# Minibinder mutations against a Rho-GAP domain-containing protein

The target was a Rho-GAP domain-containing protein from Sauria.

Target sequence: MEKPSFGKPLEEHLAVSGREIAFPVEACVTMLLECGMQEEGLFRVAPSASKLKKLKAALDCCVVDVQEYSADPHAIAGALKSYLRELPEPLMTFELYEEWIQASNIPEQEKRLQALWSACEKLPKANYNNIRYLIKFLAKLTEYQDTNKMTPSNVAIVLGPNLLWPQADGYSIQLESECARGI

Starting binder: MPSLRGLSAEERRLLYRYLIGGASADEFRAFRRVLRARGFSRPQIAVLTFFARVTGSLDEEALEEFLR

A model of the two together, with the target as the first chain:
């Protein structure tokens, strides 16, 4: 009997599966390394809804036929984005949310980098391992930027919303909205 | 749906300096205002700031240490 990975807390999935890297993350990255590195529009072009649904189901079962999806890198990229966004908590965590924000606001480069690395080092081991794995893949992806157009800034723009978001707090969200309108 | 499309040449140079770490404090703050005006949220700016630096490999030594 399979245990789904999508929508499940990261540490729970890793514990049940005995993995250090989430299966949807590792499988999608492996497939993209094989067939998607030169694809323009990766992570930006919408996949076929039916192919995405089929791939997500296969990833939930930890059984994926790489050749079945090799002709559609956009479905693979879409599944990776979907996995990250559907985590109950962002990979960069709610607890560190304000630390990430404050670190990114530091205008002095050396201090900014030190603060960003400090936040990264405070991540739970599971999150840290999976972020390192993603960063390694994304760094490799940018080496093909002449063809896929995935510069470091483009990578951050397309994946960023799936890695960090504020905890849904109606009070805080409402206050920010009212403040913006009141000015 | 924030986007960096349609940046002026000067804004594109500022984006590059912001990401690689060559921007002065004033340039850093100026570009953050450009991002805010284009609708980038606080977490989007934080991820941009972090991931572009680590994936852009302008500090190769730090990236390799992080990935060890």

All structures and binding effects were computed by a model, not measured.

## Binder helices 3 and 4 and their surroundings

Round 1 combined p.Leu48Val, p.Thr55Gln and p.Ala62Asn, and scored far below the starting baseline. Binder Leu48 had rested on target Ser153 and Ala156, and Thr55 on target Leu138, while Ala62 had no stable partner. The variant could not be placed reliably, which left the cause unclear.

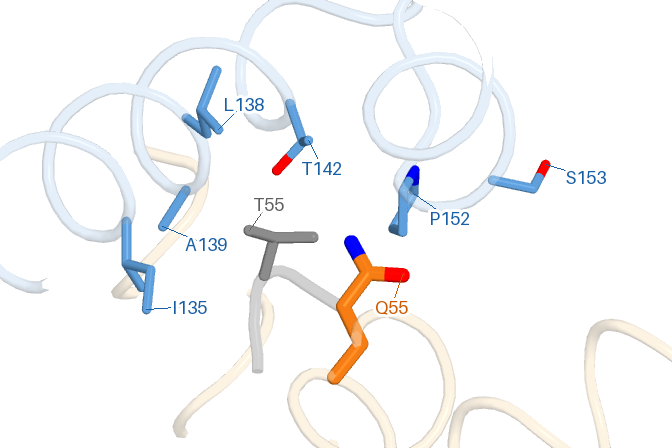
p.Thr55Gln, overlaid on the earlier pose near target Ile135, Leu138 and Pro152, with the old side chain gray, the new one orange and target residues blue. Throughout, dashed lines are the polar contacts of just the one model drawn; the discussion ignores those that don't recur across predictions.

In round 2, p.Arg29Tyr, p.Ala46Gly and p.Phe66Tyr came out far behind in the prediction, again without a dependable pose. Binder Arg29 had grazed target Pro107, Ala46 had met target Ile101, and Phe66 target Trp117. Glycine may have loosened helix 3, or the added hydroxyl at 66 may have suited its nonpolar site poorly.

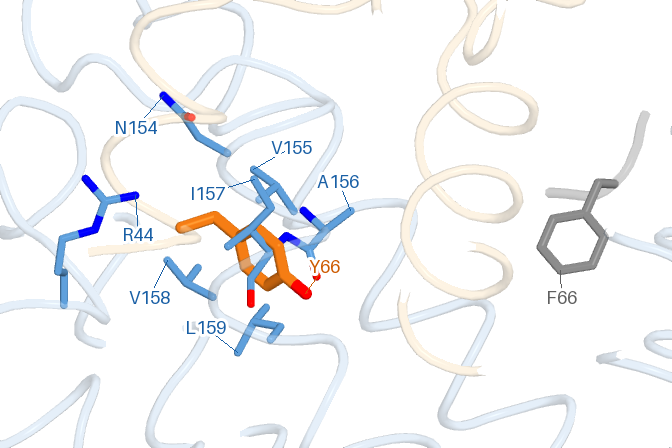
p.Phe66Tyr, overlaid on the earlier pose, with target Arg44 and Asn154 to Leu159 drawn.

Round 3 paired p.Leu48Phe with p.Leu67Phe, scored far above the baseline and replaced it. Binder Phe48 kept the leucine's contacts and added target Ile157. Position 67 had touched target Arg132 and Lys136; its new ring lay against Cys120, Tyr128, Arg132 and Ile135, and its backbone hydrogen bond moved from Arg132 to Tyr128. Binder Glu64 also gained a salt bridge to target Arg132. Both rings plausibly covered more nonpolar surface, though their shares could not be separated.

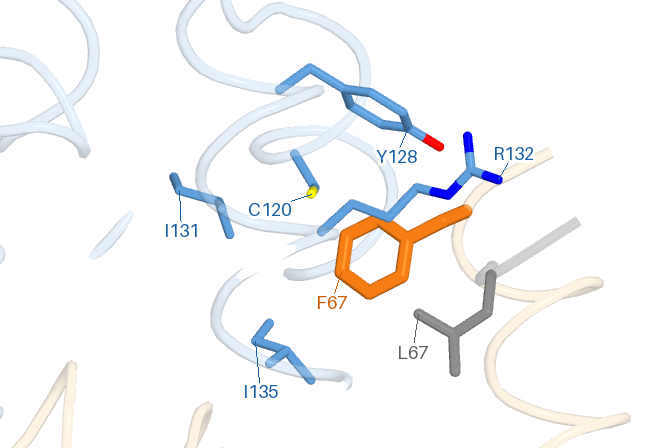
p.Leu67Phe among target Cys120, Tyr128, Ile131, Arg132 and Ile135, with the old binder overlaid on the new pose.

With p.Leu4Tyr and p.Arg5Trp, round 4 scored far below the baseline. Binder Leu4 had leaned on target Ile157, and Arg5 had sat near the like-charged target Arg44. Removing that charge might have helped, but the two large rings yielded no trustworthy pose.

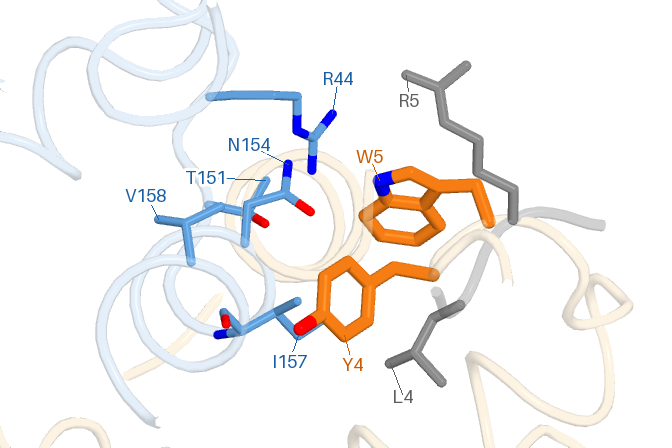
p.Leu4Tyr and p.Arg5Trp, overlaid on the earlier pose near target Arg44, Ile157 and Val158.

Round 5 introduced p.Thr55Ser and p.Phe66Leu, which came out behind in the prediction. Binder Thr55 had packed against target Leu138, whereas serine only brushed it and its neighbours. Leu66 still reached target Trp117. Both side chains were smaller, so thinner packing was a likely cause.

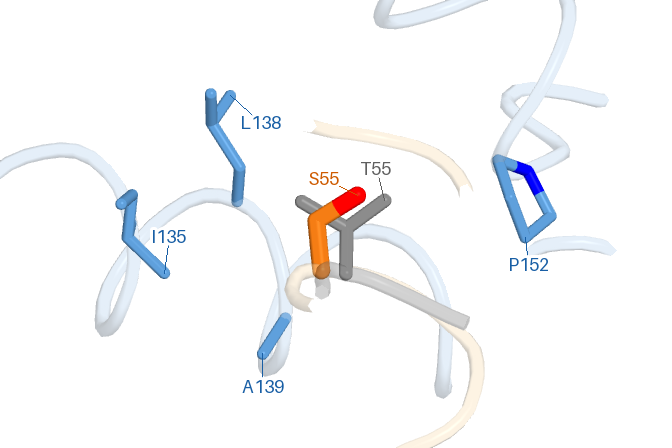
p.Thr55Ser beside target Ile135, Leu138, Ala139 and Pro152.

The round 6 pair, p.Leu19Met and p.Thr55Ile, scored above the baseline and was carried forward. Binder Leu19 had only skimmed target Ser153, but the longer methionine settled against it and Pro152. Ile55 added target Ile135 and Pro152 to the existing Leu138 contact. Isoleucine keeps threonine's branching without its hydroxyl, which probably suited this greasy patch better than any polar residue tried there, although Met19 may have contributed too.

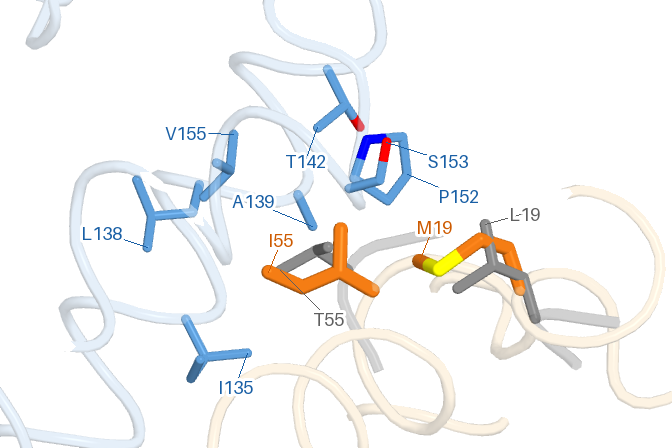
p.Thr55Ile and p.Leu19Met with target Ile135, Leu138, Pro152 and Ser153.

Round 7 tested p.Leu4Ala with p.Arg42Lys and came out far behind in the prediction. Binder Ala4 scarcely reached target Ile157, and Lys42 only grazed target Ile101 and Glu176, where arginine had packed on Ile101. Lysine preserved the charge, so lost packing at either site seemed the better explanation.

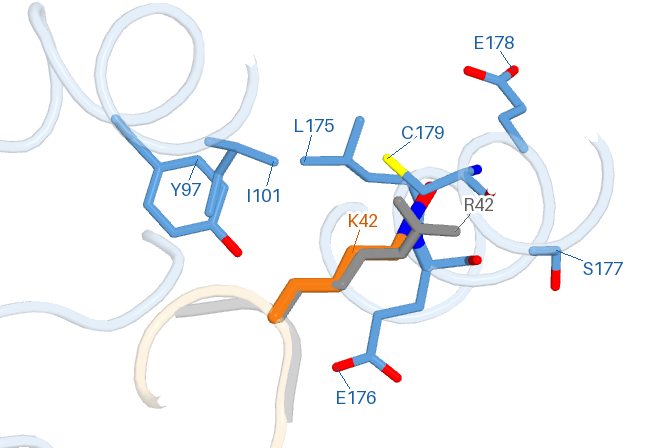
p.Arg42Lys near target Tyr97, Ile101 and Glu176.

In round 8, p.Ala46Leu and p.Phe51Trp scored far below the baseline. Binder Ala46 had sat against target Ile101, and Phe51 in a pocket of target Ile135, Leu138, Val155, Ala156 and Leu163. No reliable complex emerged, perhaps because these close-fitting sites could not take extra bulk.

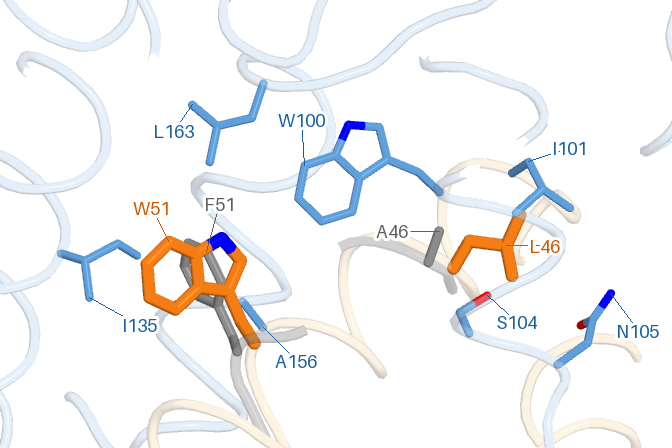
p.Phe51Trp and p.Ala46Leu, overlaid on the earlier pose among target Trp100, Ile101, Ile135 and Leu163.

## Binder helix 2 and neighbouring contacts

For round 9, p.Arg32Asn and p.Leu63Tyr left the design far behind in the prediction. Binder Arg32 had hydrogen-bonded to target Asn105 and the backbone of Ser104; the shorter asparagine held no lasting contact. Tyr63 kept the leucine's packing on target Ile135 and Lys136 and added a hydrogen bond to the Arg132 backbone. The arginine's lost bonds were therefore the likelier cost.

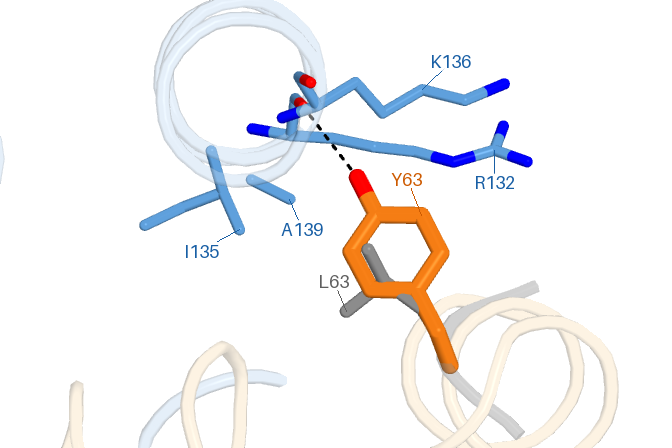
p.Leu63Tyr beside target Arg132, Ile135 and Lys136.

Round 10, carrying p.Ala25Trp and p.Phe51Ser, scored far below the baseline and gave no credible pose. Binder Ala25 had only lightly met target Pro107. Serine at 51 would have left the hydrophobic pocket largely empty, so together with round 8 this suggested a need for phenylalanine's particular size. Trp25 could also have interfered.

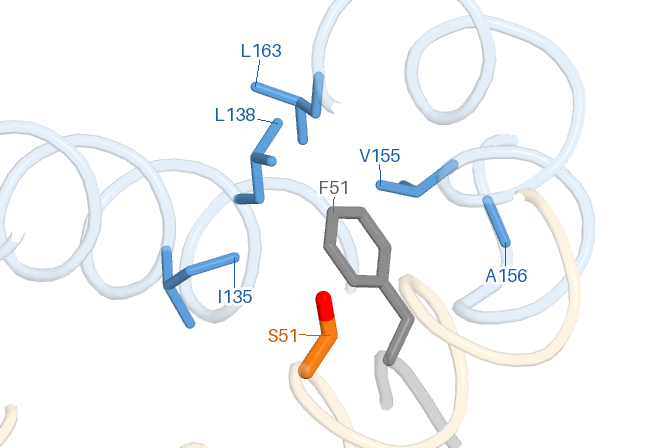
p.Phe51Ser with target Ile135, Leu138, Val155, Ala156 and Leu163.

Round 11 brought together p.Leu15Glu, p.Phe28Tyr and p.Arg68Ile, and came out behind in the prediction. Binder Glu15 turned a faint contact with target Ser153 into a hydrogen bond. Tyr28 bonded to the target Ser104 backbone and kept Pro107 and Arg112, but lost packing on Asn105 and Ile106. Ile68 gave up the arginine's slight touch on target Tyr128. The new hydrogen bonds did not ensure a gain, and the contacts singled out no culprit.

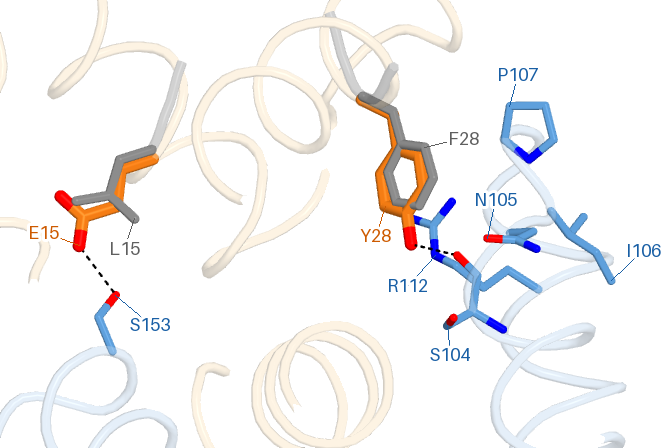
p.Phe28Tyr and p.Leu15Glu with target Ser104, Pro107, Arg112 and Ser153.

In round 12, p.Phe28Tyr, p.Arg53Ala and p.Glu65Arg scored above the baseline, and all three were kept. Binder Tyr28 again bonded to the target Ser104 backbone, this time retaining Ile106. Ala53 withdrew from most of the arginine's contact with target Leu113 and Leu116, while position 65 had no stable partner before or after. Elsewhere, binder Ala46 reached target Trp100, and Phe50 traded target Leu116 for Met92. Helix 3 may have seated differently, but no single mutation could be credited.

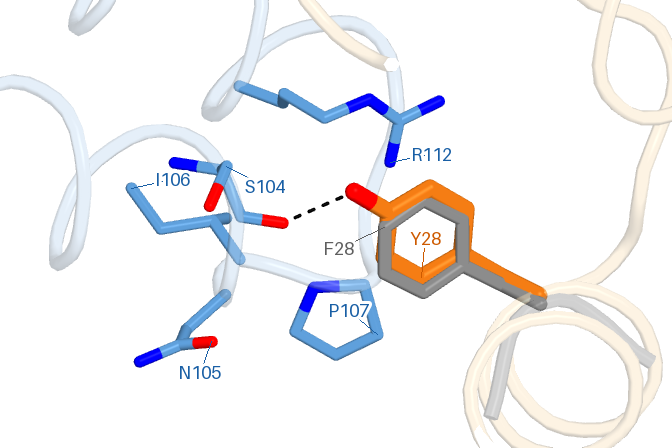
p.Phe28Tyr beside target Ser104, Asn105, Ile106, Pro107 and Arg112.

The prediction put round 13, p.Arg32Thr with p.Arg42Trp, behind the baseline. Binder Thr32 lost the arginine's hydrogen bonds and just grazed target Asn105. Trp42 still lay on target Ile101 but could not make the salt bridge that Arg42 had formed with target Glu98. Either polar loss could have accounted for the drop.

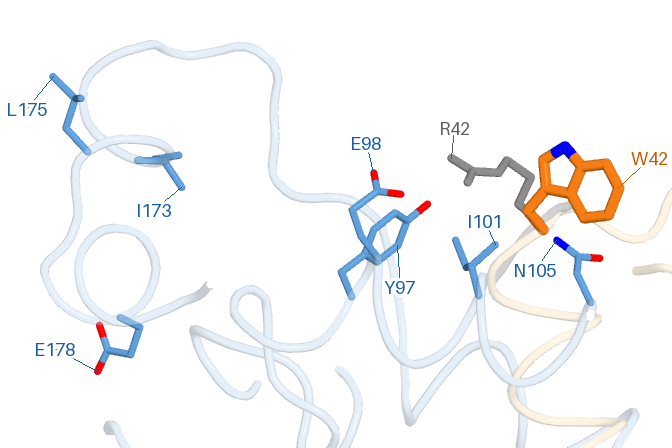
p.Arg42Trp near target Tyr97, Glu98 and Ile101.

Round 14 applied p.Tyr28Phe and p.Arg36Leu and scored about level, so the baseline stayed. Binder Phe28 lost the bond to target Ser104 but still covered Ile106, Pro107 and Arg112. Position 36 made no persistent contact in either form. The ring at 28 thus appeared to matter more than its hydroxyl.

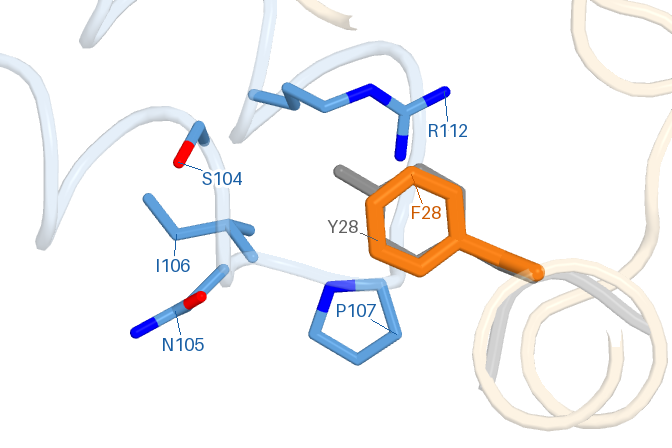
p.Tyr28Phe with target Ser104, Ile106, Pro107 and Arg112.

## The flanks of the interface

In round 15, p.Ala25Asp and p.Leu63Phe came out roughly even in the prediction and were not kept. Binder Asp25 still met target Pro107 but also approached the negatively charged Glu108. Phe63 extended the leucine's contact with target Ile135 to Arg132 and Lys136. Extra packing may have offset repulsion, or neither may have mattered much.

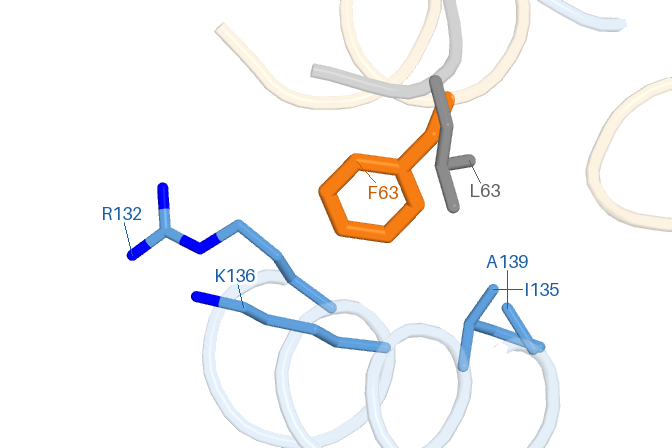
p.Leu63Phe beside target Arg132, Ile135 and Lys136.

Round 16, with p.Tyr28Trp and p.Ile45Leu, scored on a par with the baseline, which remained in place. Binder Trp28 gave up the tyrosine's hydrogen bond and spread over target Ser104 to Pro107 and Arg112. Leu45 brushed target Ser104, where isoleucine had made no steady contact. Position 28 seemed to accept any of these aromatic rings.

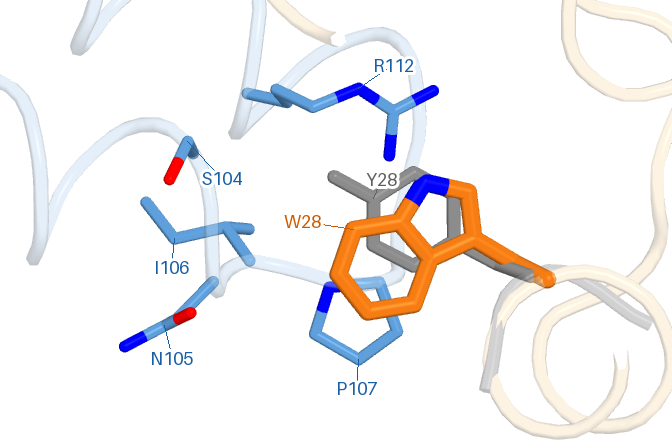
p.Tyr28Trp with target Ser104 to Pro107 and Arg112.

The mutations of round 17, p.Met1Val and p.Ala53Tyr, came out about even in the prediction and were set aside. Binder Val1 lost the methionine's contacts with target Ile157 and Val158, while Tyr53 packed on target Leu113, which alanine had hardly reached. Either the changes cancelled or both sites were forgiving.

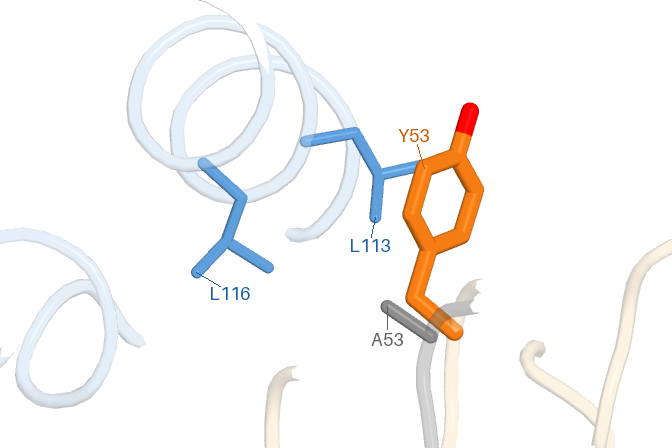
p.Ala53Tyr beside target Leu113 and Leu116.

Round 18 combined p.Arg32Glu and p.Phe67Asn and scored far below the baseline. Binder Glu32 lost the hydrogen bonds to target Ser104 and Asn105. Asn67 only skimmed target Arg132 and Lys136, whereas phenylalanine had packed against Tyr128, Ile131, Arg132 and Ile135 and made backbone hydrogen bonds. Both flanks had probably been weakened at once.

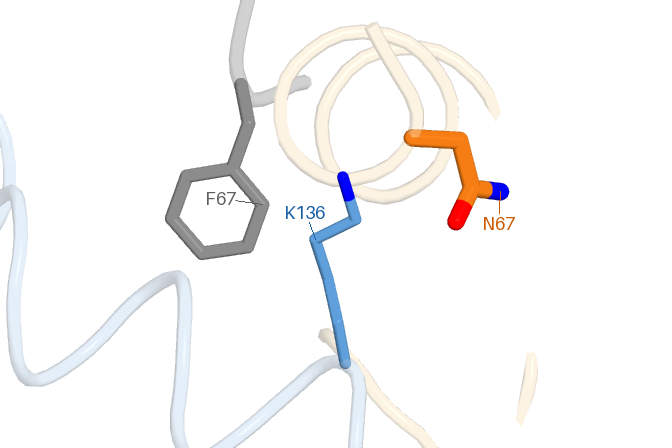
p.Phe67Asn near target Lys136, with the old binder overlaid on the new pose.

## The resulting design and the target's preferences

The round 12 design was the best overall, scoring far above the start with a confidently predicted interface. It carried p.Leu19Met, p.Phe28Tyr, p.Leu48Phe, p.Arg53Ala, p.Thr55Ile, p.Glu65Arg and p.Leu67Phe.

Final binder: MPSLRGLSAEERRLLYRYMIGGASADEYRAFRRVLRARGFSRPQIAVFTFFAAVIGSLDEEALERFFR

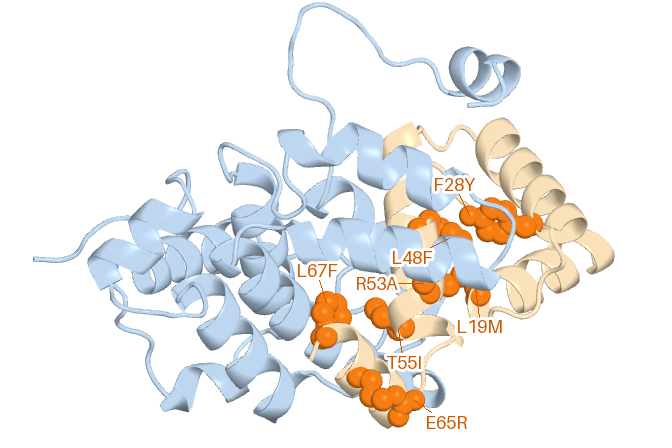
The whole final complex, with the target pale blue, the binder pale orange and side chains that differ from the start as orange spheres.

Every round changed several residues, so preferences at single positions remained inferences. The predictions favored a hydrophobic face on binder helix 3: Phe51 in the pocket around target Ile135, Leu138 and Leu163, Phe48 over target Ala156 and Ile157, Ile55 by target Leu138 and Pro152, and a small Ala46 against target Trp100 and Ile101. Binder Val47 and Phe50, never mutated, completed that face. Alongside it they favored binder Phe67 by target Tyr128, Phe66 on target Trp117, Met19 on target Pro152 and Leu4 on target Ile157.

Among polar contacts, the predictions favored binder Arg32, which reached target Ser104 and Asn105, and Arg42, which lay on target Ile101 and paired with Glu98. Every variant that replaced either arginine came out behind. Binder position 28 accepted any of the three aromatic residues tried, and 53 took small or large side chains. The changes to avoid, as modelled, were resizing binder residues 4, 46 or 51, shrinking 48, and putting polar side chains at 55, 66 or 67.